Student: An aspartate from the family's catalytic motif sits amid hydrophobic side chains on our target, a clan AA aspartic protease from Thermoprotei. Its sequence is: MAFHVGITFAEVEISGRRYRALVDTGFNGELVVSRRVAEEAGLRPFRTRERVLADGRVVKTGVAVAVVKINGEETEAFVEILDELPLDVLIGVYALERLGYVVDPRTGRLEKIGMYLI

The starting nanobody is: QVQLQESGGGLVQPGGSLRLSCAASGSIKGPYVMGWYRQAPGKQREPVAISDVGGSTDYAEPVKGRFTISRDNAQNKVYLQMNSLKPEDTAVYYCWLLISMFLDLSWGQGTQVTVSS

The two are predicted to dock like this:
């Protein structure tokens, strides 16, 4: 477990719009988008969330639900809106697990878990 | 709180090079991603380059092949080597850092790059 997992990029479709997403295994959540992406995709927050930052400060983020497509597979996912995110989309491990993917810790590539079932 | 300080900006002629540096200080807890944004006068800010802790990189199309991002994880620094500079690269360049576990985002104050005869 004492290795540094690389992060890969993937294409994601959110409400019919395509984005390049950073897959970040350091983030234990589903999806995070910038305000620009949330506006372009028509995301409507249904609640706010309080996040405790690394130094103890508390900030609020919006939470929406959207239909997302990753590698041709659709699901509904929670999407957190971080207004100043300097990326279009961040994908956390919970979204990958929902779709049956794992990041290969040696290569940083996505690998489909179902390939190990007979 | 993480503080970011950019340096290395300045005035350069077209075709020239500059190297920007960004030093992170403070308590950085866990894996983090660093990158560069820029904002030209009268325009919206735009991404430039990103580097994760594992060394994966990505570049905005206008700078691909001319700019190279690198990082020194031991010193918590990121660099932007800018070659073949063009007048359209004139902007304030901002460093940013995201601590992944907390979605804890920090921005630098910016450093001016001016490409002009």
């Amino acid at each position: 477990m004492a290795f540094h997992v690389g992060i890969t990029f993937a294409e994601v479709e959110i409400s019919g719009r395509r984005y390049r997403a950073l897959v970040d295994t350091g983030f234990n959540g589903e999806l995070v988008v910038s305000r620009r992406v949330a506006e372009e995709a028509g995301l409507r927050p249904f609640r706010t969330r309080e996040r405790v930052l690394a130094d103890g400060r508390v900030v609020k983020t919006g939470v929406a639900v959207a239909v997302v497509k990753i590698n041709g597979e659709e699901t509904e996912a929670f999407v957190e809106i971080l207004d100043e995110l300097p990326l279009d989309v961040l994908i956390g491990v919970y979204a990958l697990e929902r779709l049956g993917y794992v990041v290969d810790p040696r290569t940083g590539r996505l690998e489909k878990i179902g390939m190990y079932l007979i | 709180q993480v503080q970011l300080q950019e340096s290395g900006g300045g005035l350069v002629q077209p075709g020239g090079s500059l190297r920007l540096s960004c030093a992170a200080s403070g308590s950085i807890k866990g894996p983090y991603v660093m990158g560069w944004y820029r904002q030209a006068p009268g325009k919206q800010r735009e991404p430039v380059a990103i580097s994760d802790v594992g060394g994966s990189t990505d570049y905005a199309e206008p700078v691909k092949g001319r700019f190279t991002i690198s990082r020194d994880n031991a010193q918590n620094k990121v660099y932007l080597q800018m070659n073949s500079l063009k007048p359209e690269d004139t902007a304030v360049y901002y460093c940013w850092l995201l601590i992944s576990m907390f979605l804890d985002l920090s921005w630098g104050q910016g450093t001016q790059v001016t490409v002009s005869s």

How do we judge replacements in the nanobody?

Tutor: Each candidate is compared with the template, the best design so far, from which it is made. All structures and outcomes here are computational estimates, not measurements. Numbering runs sequentially along each chain rather than following an antibody scheme.

Student: What about Val53→Gly, Ser56→Glu and Leu98→Phe?

Tutor: In CDR2, Val53 grazes target Val5 and Ser56 hydrogen-bonds to the target's Ile7 backbone; in CDR3, Leu98 brushes target Leu85 and Leu90. The candidate comes out far behind in the prediction. It has no reliable pose, so contacts cannot explain why.

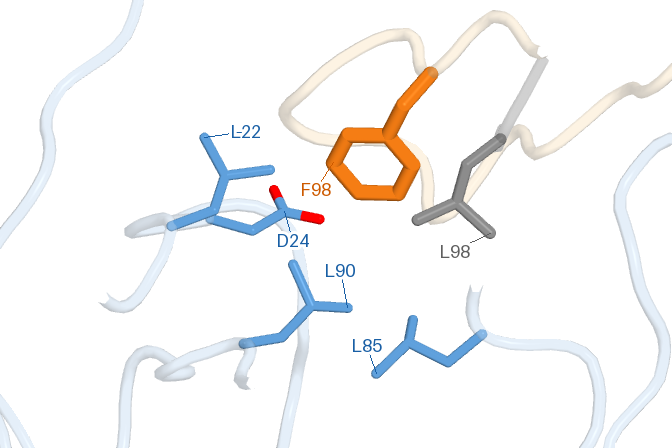
Leu98→Phe near target Leu85 and Leu90, with the old side chain gray, the new one orange and target residues blue. These views use one predicted model apiece and draw its polar contacts as dashes; some don't hold up in repeat predictions, and the text doesn't count them.

Student: And Asp58→Tyr with Trp96→Leu?

Tutor: Asp58 meets target Phe9 and forms a salt bridge with Arg20, while Trp96 rests against target Pro86 and Leu87. This pair is predicted to diminish binding greatly. No trustworthy pose emerges; losing either the charge pair or the broad ring might be responsible.

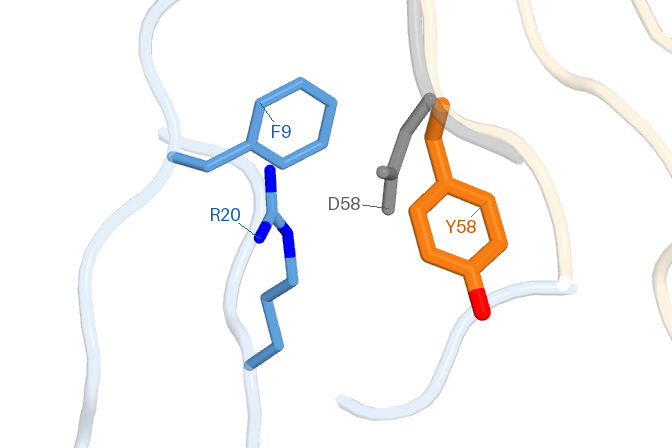
Asp58→Tyr laid onto the earlier pose, beside target Phe9 and Arg20.

Student: How do Lys29→Met and Leu103→Asn fare?

Tutor: Lys29 skims target Ala54, and Leu103 nestles against target Phe27, Val32 and Arg51. The candidate underperforms badly in silico. Met29 has no stable contact, Asn103 only grazes target Ala54, and the nanobody shifts, losing hydrogen bonds elsewhere. A polar amide probably suits leucine's largely greasy pocket poorly.

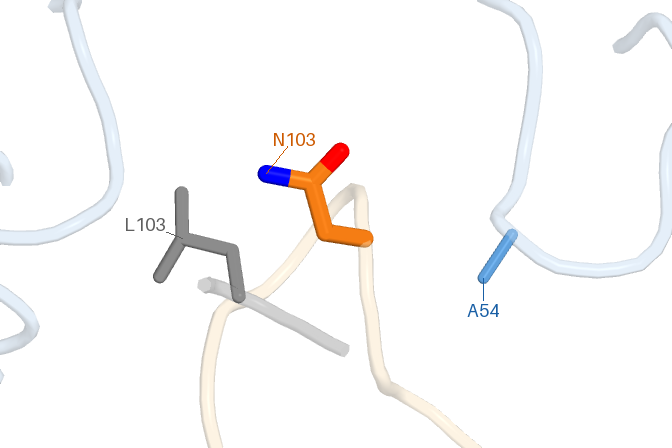
Leu103→Asn near target Ala54, with the old binder laid onto the new pose.

Student: What happens with Val33→His, Gly54→Ser and Leu105→Val?

Tutor: Val33, in CDR1, touches target Leu22, Gly54 brushes target Val5, and Leu105 lies against target Glu84 and Pro86. Together they are predicted to boost binding, and this becomes the template. His33 keeps its neighbor, adds target Ile7 and hydrogen-bonds to Asp24, the target's catalytic aspartate. Ser54 grazes Ile7, and Val105 retains leucine's partners. The new hydrogen bond is a plausible cause, though no replacement is isolated.

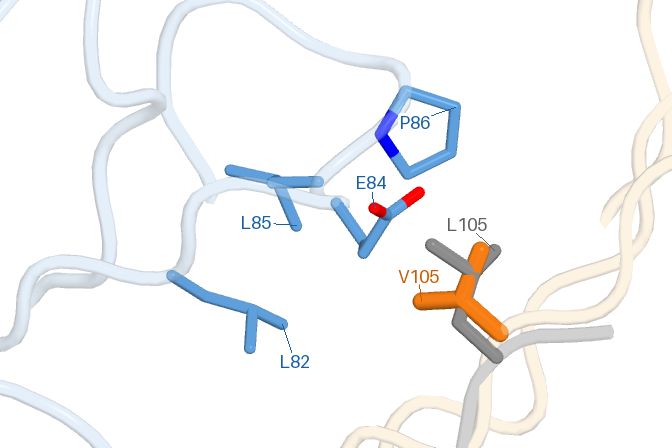
Leu105→Val beside target Glu84 and Pro86.

Student: What of Ser56→Arg with Val105→Gln?

Tutor: Ser56 now lightly touches target Ile7 and Phe9, and Val105 sits on target Glu84 and Pro86. These replacements are expected to hurt severely. Without a dependable pose, the cause stays unclear.

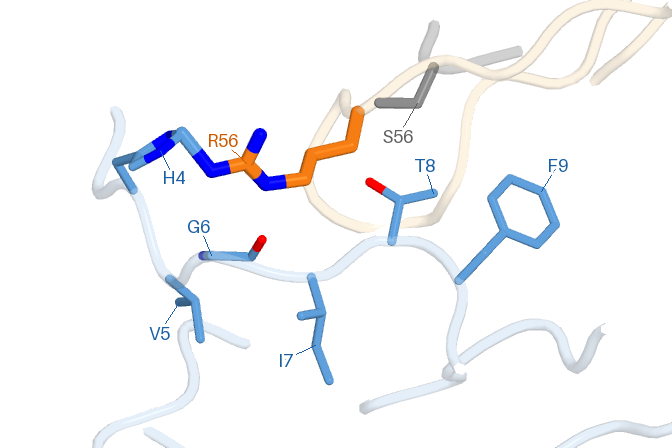
Ser56→Arg beside the target stretch from His4 to Phe9.

Student: And Leu98→Phe with Met101→Ala?

Tutor: Leu98 only skims target Leu85, Pro86 and Leu87, and Met101 grazes target Gly26. This candidate outperforms in silico, so both replacements carry forward. Phe98 packs against that whole stretch plus target Leu90, while Ala101 still just grazes Gly26. The ring probably fills hydrophobic space that leucine leaves open. Phe98 also appears in the poorly placed first candidate, so the accompanying changes evidently matter.

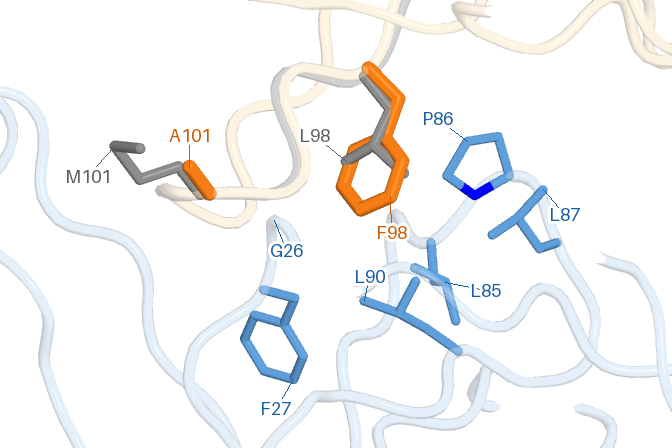
Leu98→Phe and Met101→Ala with target Gly26, Leu85, Pro86, Leu87 and Leu90.

Student: Suppose we take Ile50→Ser, Asp104→Ala and Val105→Tyr.

Tutor: Ile50 contacts target Phe9, Asp104 touches target Leu53 and pairs with Arg57, and Val105 meets target Glu84 and Pro86. The prediction puts this far behind. Tyr105 reaches additional target residues, Leu53 and Leu82 among them, but Ser50 disengages and Ala104 cannot form the salt bridge. The pose shifts and His33 loses its bond to target Asp24. Those losses seem to outweigh the gains.

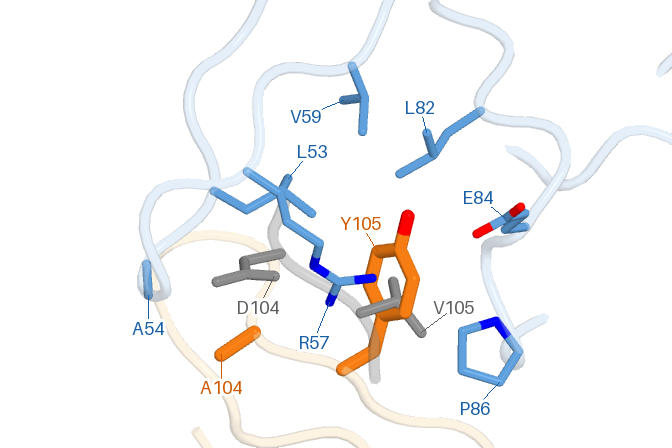
Val105→Tyr and Asp104→Ala with target Leu53, Arg57, Leu82, Glu84 and Pro86.

Student: How about Phe102→Tyr and Leu103→Ile?

Tutor: Phe102 brushes target Arg51, Leu53 and Val59, while Leu103 occupies its pocket by target Phe27, Val32 and Arg51. The pair is predicted to diminish binding. Tyr102 settles against target Leu53 and Ala54, and Ile103 trades target Val32 for Leu82. Branching nearer the backbone may fit the pocket less well, although the tyrosine could also contribute.

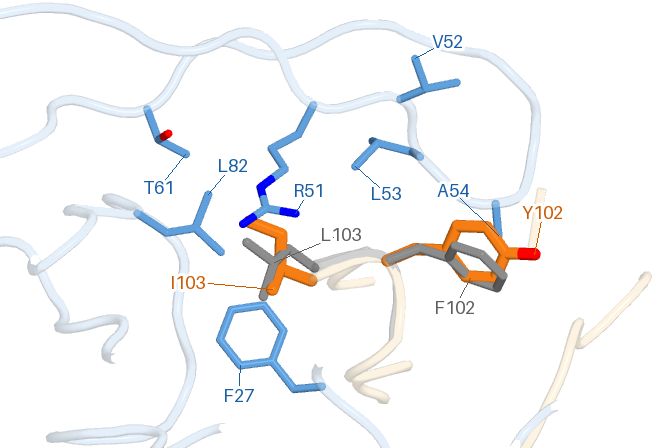
Leu103→Ile and Phe102→Tyr with target Phe27, Arg51, Leu53, Ala54 and Leu82.

Student: What do Ser56→Arg, Asp58→Asn and Leu103→Phe do?

Tutor: Ser56 skims target Phe9, Asp58 contacts Phe9 and pairs with target Arg20, and Leu103 fills the same pocket. In silico, the candidate underperforms by a wide margin. Phe103 keeps leucine's partners and adds target Thr61, Glu80 and Leu82, but Asn58 loses the salt bridge and Arg56 makes only glancing contacts. More contact need not mean better fit: the ring may be too bulky, or the other replacements costly.

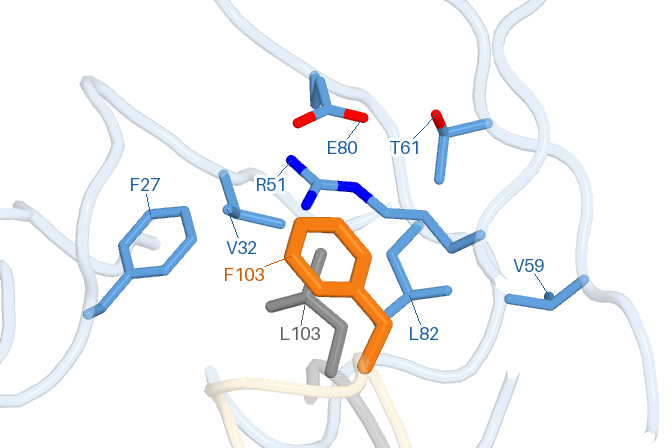
Leu103→Phe among target Phe27, Val32, Arg51, Thr61, Glu80 and Leu82.

Student: And Ser56→Thr with Asp58→Asn?

Tutor: Again Ser56 starts at the edge of target Phe9, with Asp58 against Phe9 and Arg20. The prediction is about level, and the template stays. Thr56 makes no lasting contact, while Asn58 keeps Phe9 and hydrogen-bonds to Arg20, perhaps substituting for the salt bridge. So Asn58 alone is unlikely to explain the previous result.

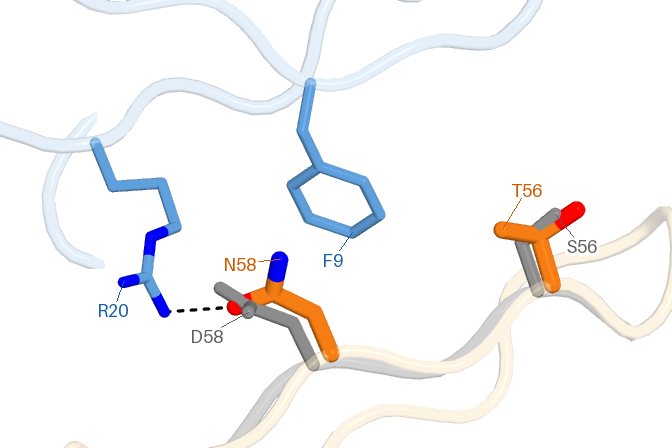
Asp58→Asn and Ser56→Thr beside target Phe9 and Arg20.

Student: What follows from Ser56→Phe and Phe98→Ile?

Tutor: Ser56 grazes target Phe9, and Phe98 covers target Leu85, Pro86, Leu87 and Leu90. A large drop in binding is predicted. Phe56 finds target His4 and Thr8, but Ile98 gives up Leu85 and Leu90. That fits a need for a broad side chain at 98, though bulk at 56 may also cost something.

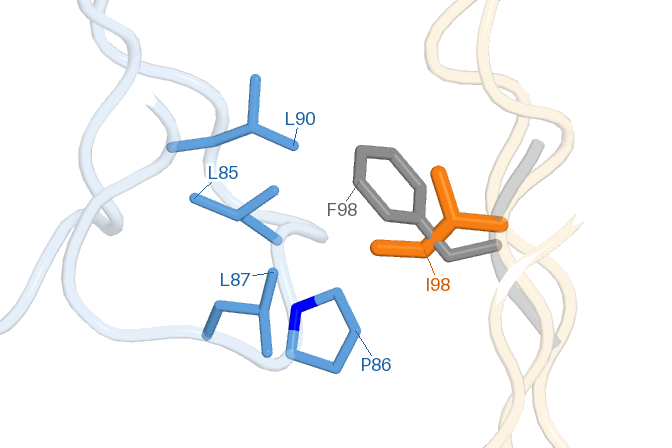
Phe98→Ile against target Leu85, Pro86, Leu87 and Leu90.

Student: Then Asp52→Thr with Phe102→Asn?

Tutor: Asp52 lies against target Ile7, and Phe102 loosely touches target Arg51, Leu53 and Val59. This comes out ahead in the prediction and becomes the template. Thr52 contacts both Ile7 and Phe9 of the target, the nanobody's Ser54 settles onto Ile7, and Asn102 rests on Leu53. Threonine plausibly suits that hydrophobic strand better than a charged carboxylate, but the two replacements' effects cannot be separated.

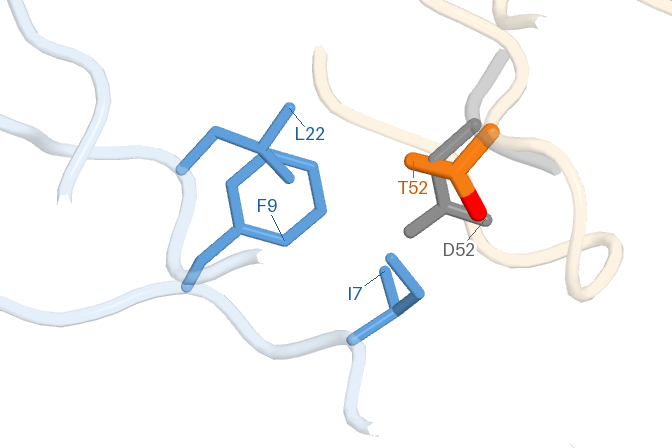
Asp52→Thr near target Ile7, Phe9 and Leu22.

Student: What about Ser54→Arg and Ser100→Tyr?

Tutor: Ser54 touches target Ile7; Ser100 hydrogen-bonds to target Asp24 and contacts Leu90. The pair is expected to hurt. Tyr100 lies against target Asp24 and Gly26 without that bond, and Arg54 merely brushes target Val5 and Ile7. Tyrosine's hydroxyl probably sits too far out to stand in for serine's.

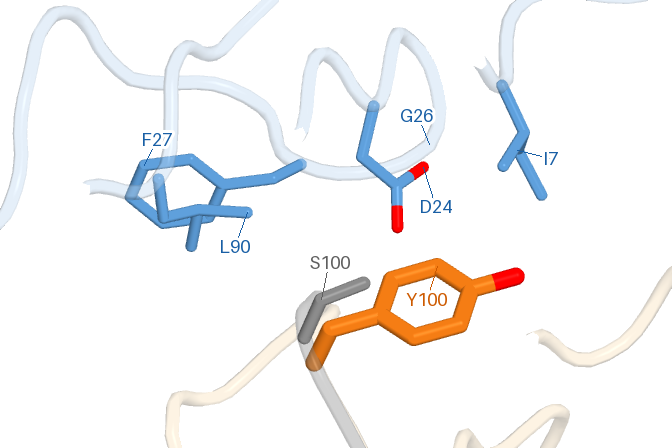
Ser100→Tyr with target Asp24, Gly26 and Leu90.

Student: And Val53→Ile with Ser100→Leu?

Tutor: Val53 rests on target Ile7, and Ser100 has its bond to target Asp24. This candidate underperforms in silico. Ile53 loosens from Ile7, while Leu100 touches target Asp24, Gly26, Phe27 and Leu90. Its side chain cannot donate a hydrogen bond, and covering a carboxylate without one may be costly.

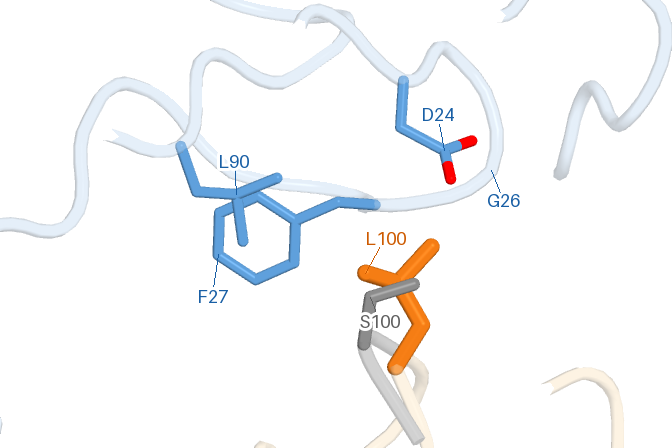
Ser100→Leu among target Asp24, Gly26, Phe27 and Leu90.

Student: How do Met34→Val and Ile99→Arg compare?

Tutor: Neither original residue holds a consistent contact with the target. Predicted binding is essentially unchanged, so neither replacement is kept. Val34 remains out of contact, and Arg99 approaches the like-charged target Arg57 with no evident net penalty.

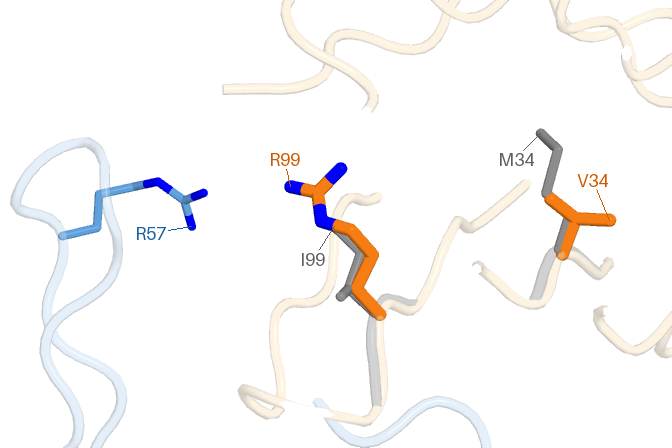
Ile99→Arg and Met34→Val, shown with target Arg57.

Student: What happens with Thr57→Val and Leu103→Ser?

Tutor: The nanobody's Thr57 skims target Phe9, and Leu103 packs against target Phe27, Val32 and Arg51. These are expected to hurt greatly. Val57 behaves much like threonine, but Ser103 only grazes the pocket walls. Lost hydrophobic filling is the likelier cause.

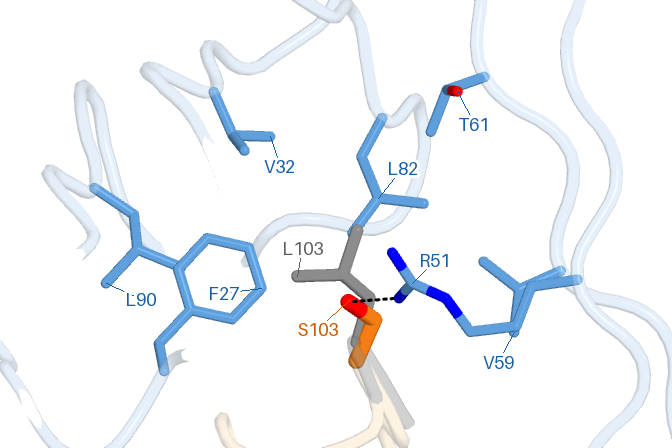
Leu103→Ser with target Phe27, Val32, Arg51, Val59 and Leu82.

Student: And Ser56→Gly with Leu103→Val?

Tutor: Ser56 brushes target Ile7 and Phe9, and Leu103 has those same pocket partners. The candidate falls far behind in the prediction. Gly56 loses contact, and Val103 meets target Phe27 and Leu82 but no longer packs against Val32 or Arg51. The nanobody's Phe98 also slips from target Leu85 and Pro86. Valine may be too short, and glycine could loosen CDR2.

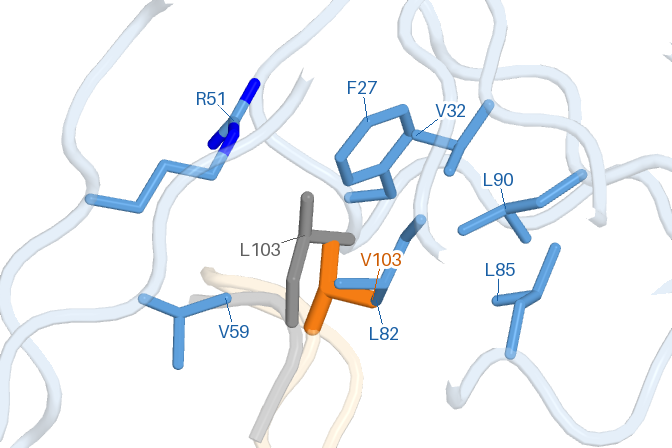
Leu103→Val with target Phe27, Val32, Arg51 and Leu82.

Student: What of Asp58→Leu and Ser100→Asp?

Tutor: Asp58 pairs with target Arg20 beside Phe9, and Ser100 bonds to target Asp24. The combination is predicted to diminish binding. Leu58 keeps the packing without the salt bridge, and Asp100 sets a negative charge beside Asp24. Repulsion and the lost polar bonds could both contribute.

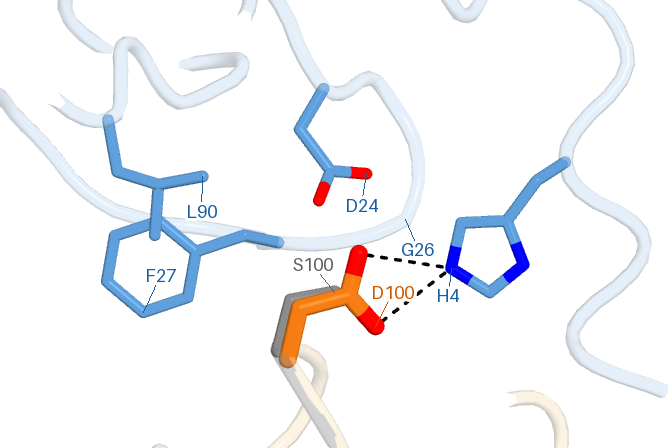
Ser100→Asp near target Asp24, Gly26 and Phe27.

Student: Which design stands best overall?

Tutor: It is the template carrying Val33→His, Asp52→Thr, Gly54→Ser, Leu98→Phe, Met101→Ala, Phe102→Asn and Leu105→Val. It far outperforms the start in silico, with a confidently modelled interface. Its sequence is: QVQLQESGGGLVQPGGSLRLSCAASGSIKGPYHMGWYRQAPGKQREPVAISTVSGSTDYAEPVKGRFTISRDNAQNKVYLQMNSLKPEDTAVYYCWLFISANLDVSWGQGTQVTVSS

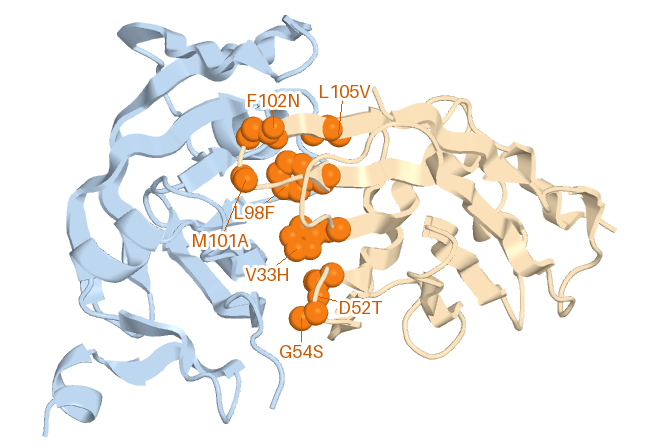
The whole final complex, with the target pale blue, the binder pale orange and side chains that differ from the start as orange spheres.

Student: So what does this target want from a binder?

Tutor: The predictions favor well-fitted hydrophobic contacts around a few polar partners, although the replacements come in groups, so individual roles remain inferences. In CDR3, they favor leucine at 103 against target Phe27, Val32 and Arg51; every candidate with a smaller, polar, differently branched or aromatic residue there falls behind. They also favor broad rings at 96 and 98 over the target's patch from Leu85 to Leu90, with the nanobody's Tyr37, Val105 and Trp107 gathered around target Pro86.

Along target Ile7 and Phe9, the preferred design uses uncharged Ile50, Thr52, Val53 and Ser54. Its Asp58 and Asp104 pair with target Arg20 and Arg57 respectively, though asparagine seems tolerable at 58. Around target Asp24, the predictions favor hydrogen-bonding partners, histidine at 33 and a small serine at 100. They argue against bulk or negative charge at 100, suggest caution with large side chains at 56, and most consistently disfavor giving up Leu103.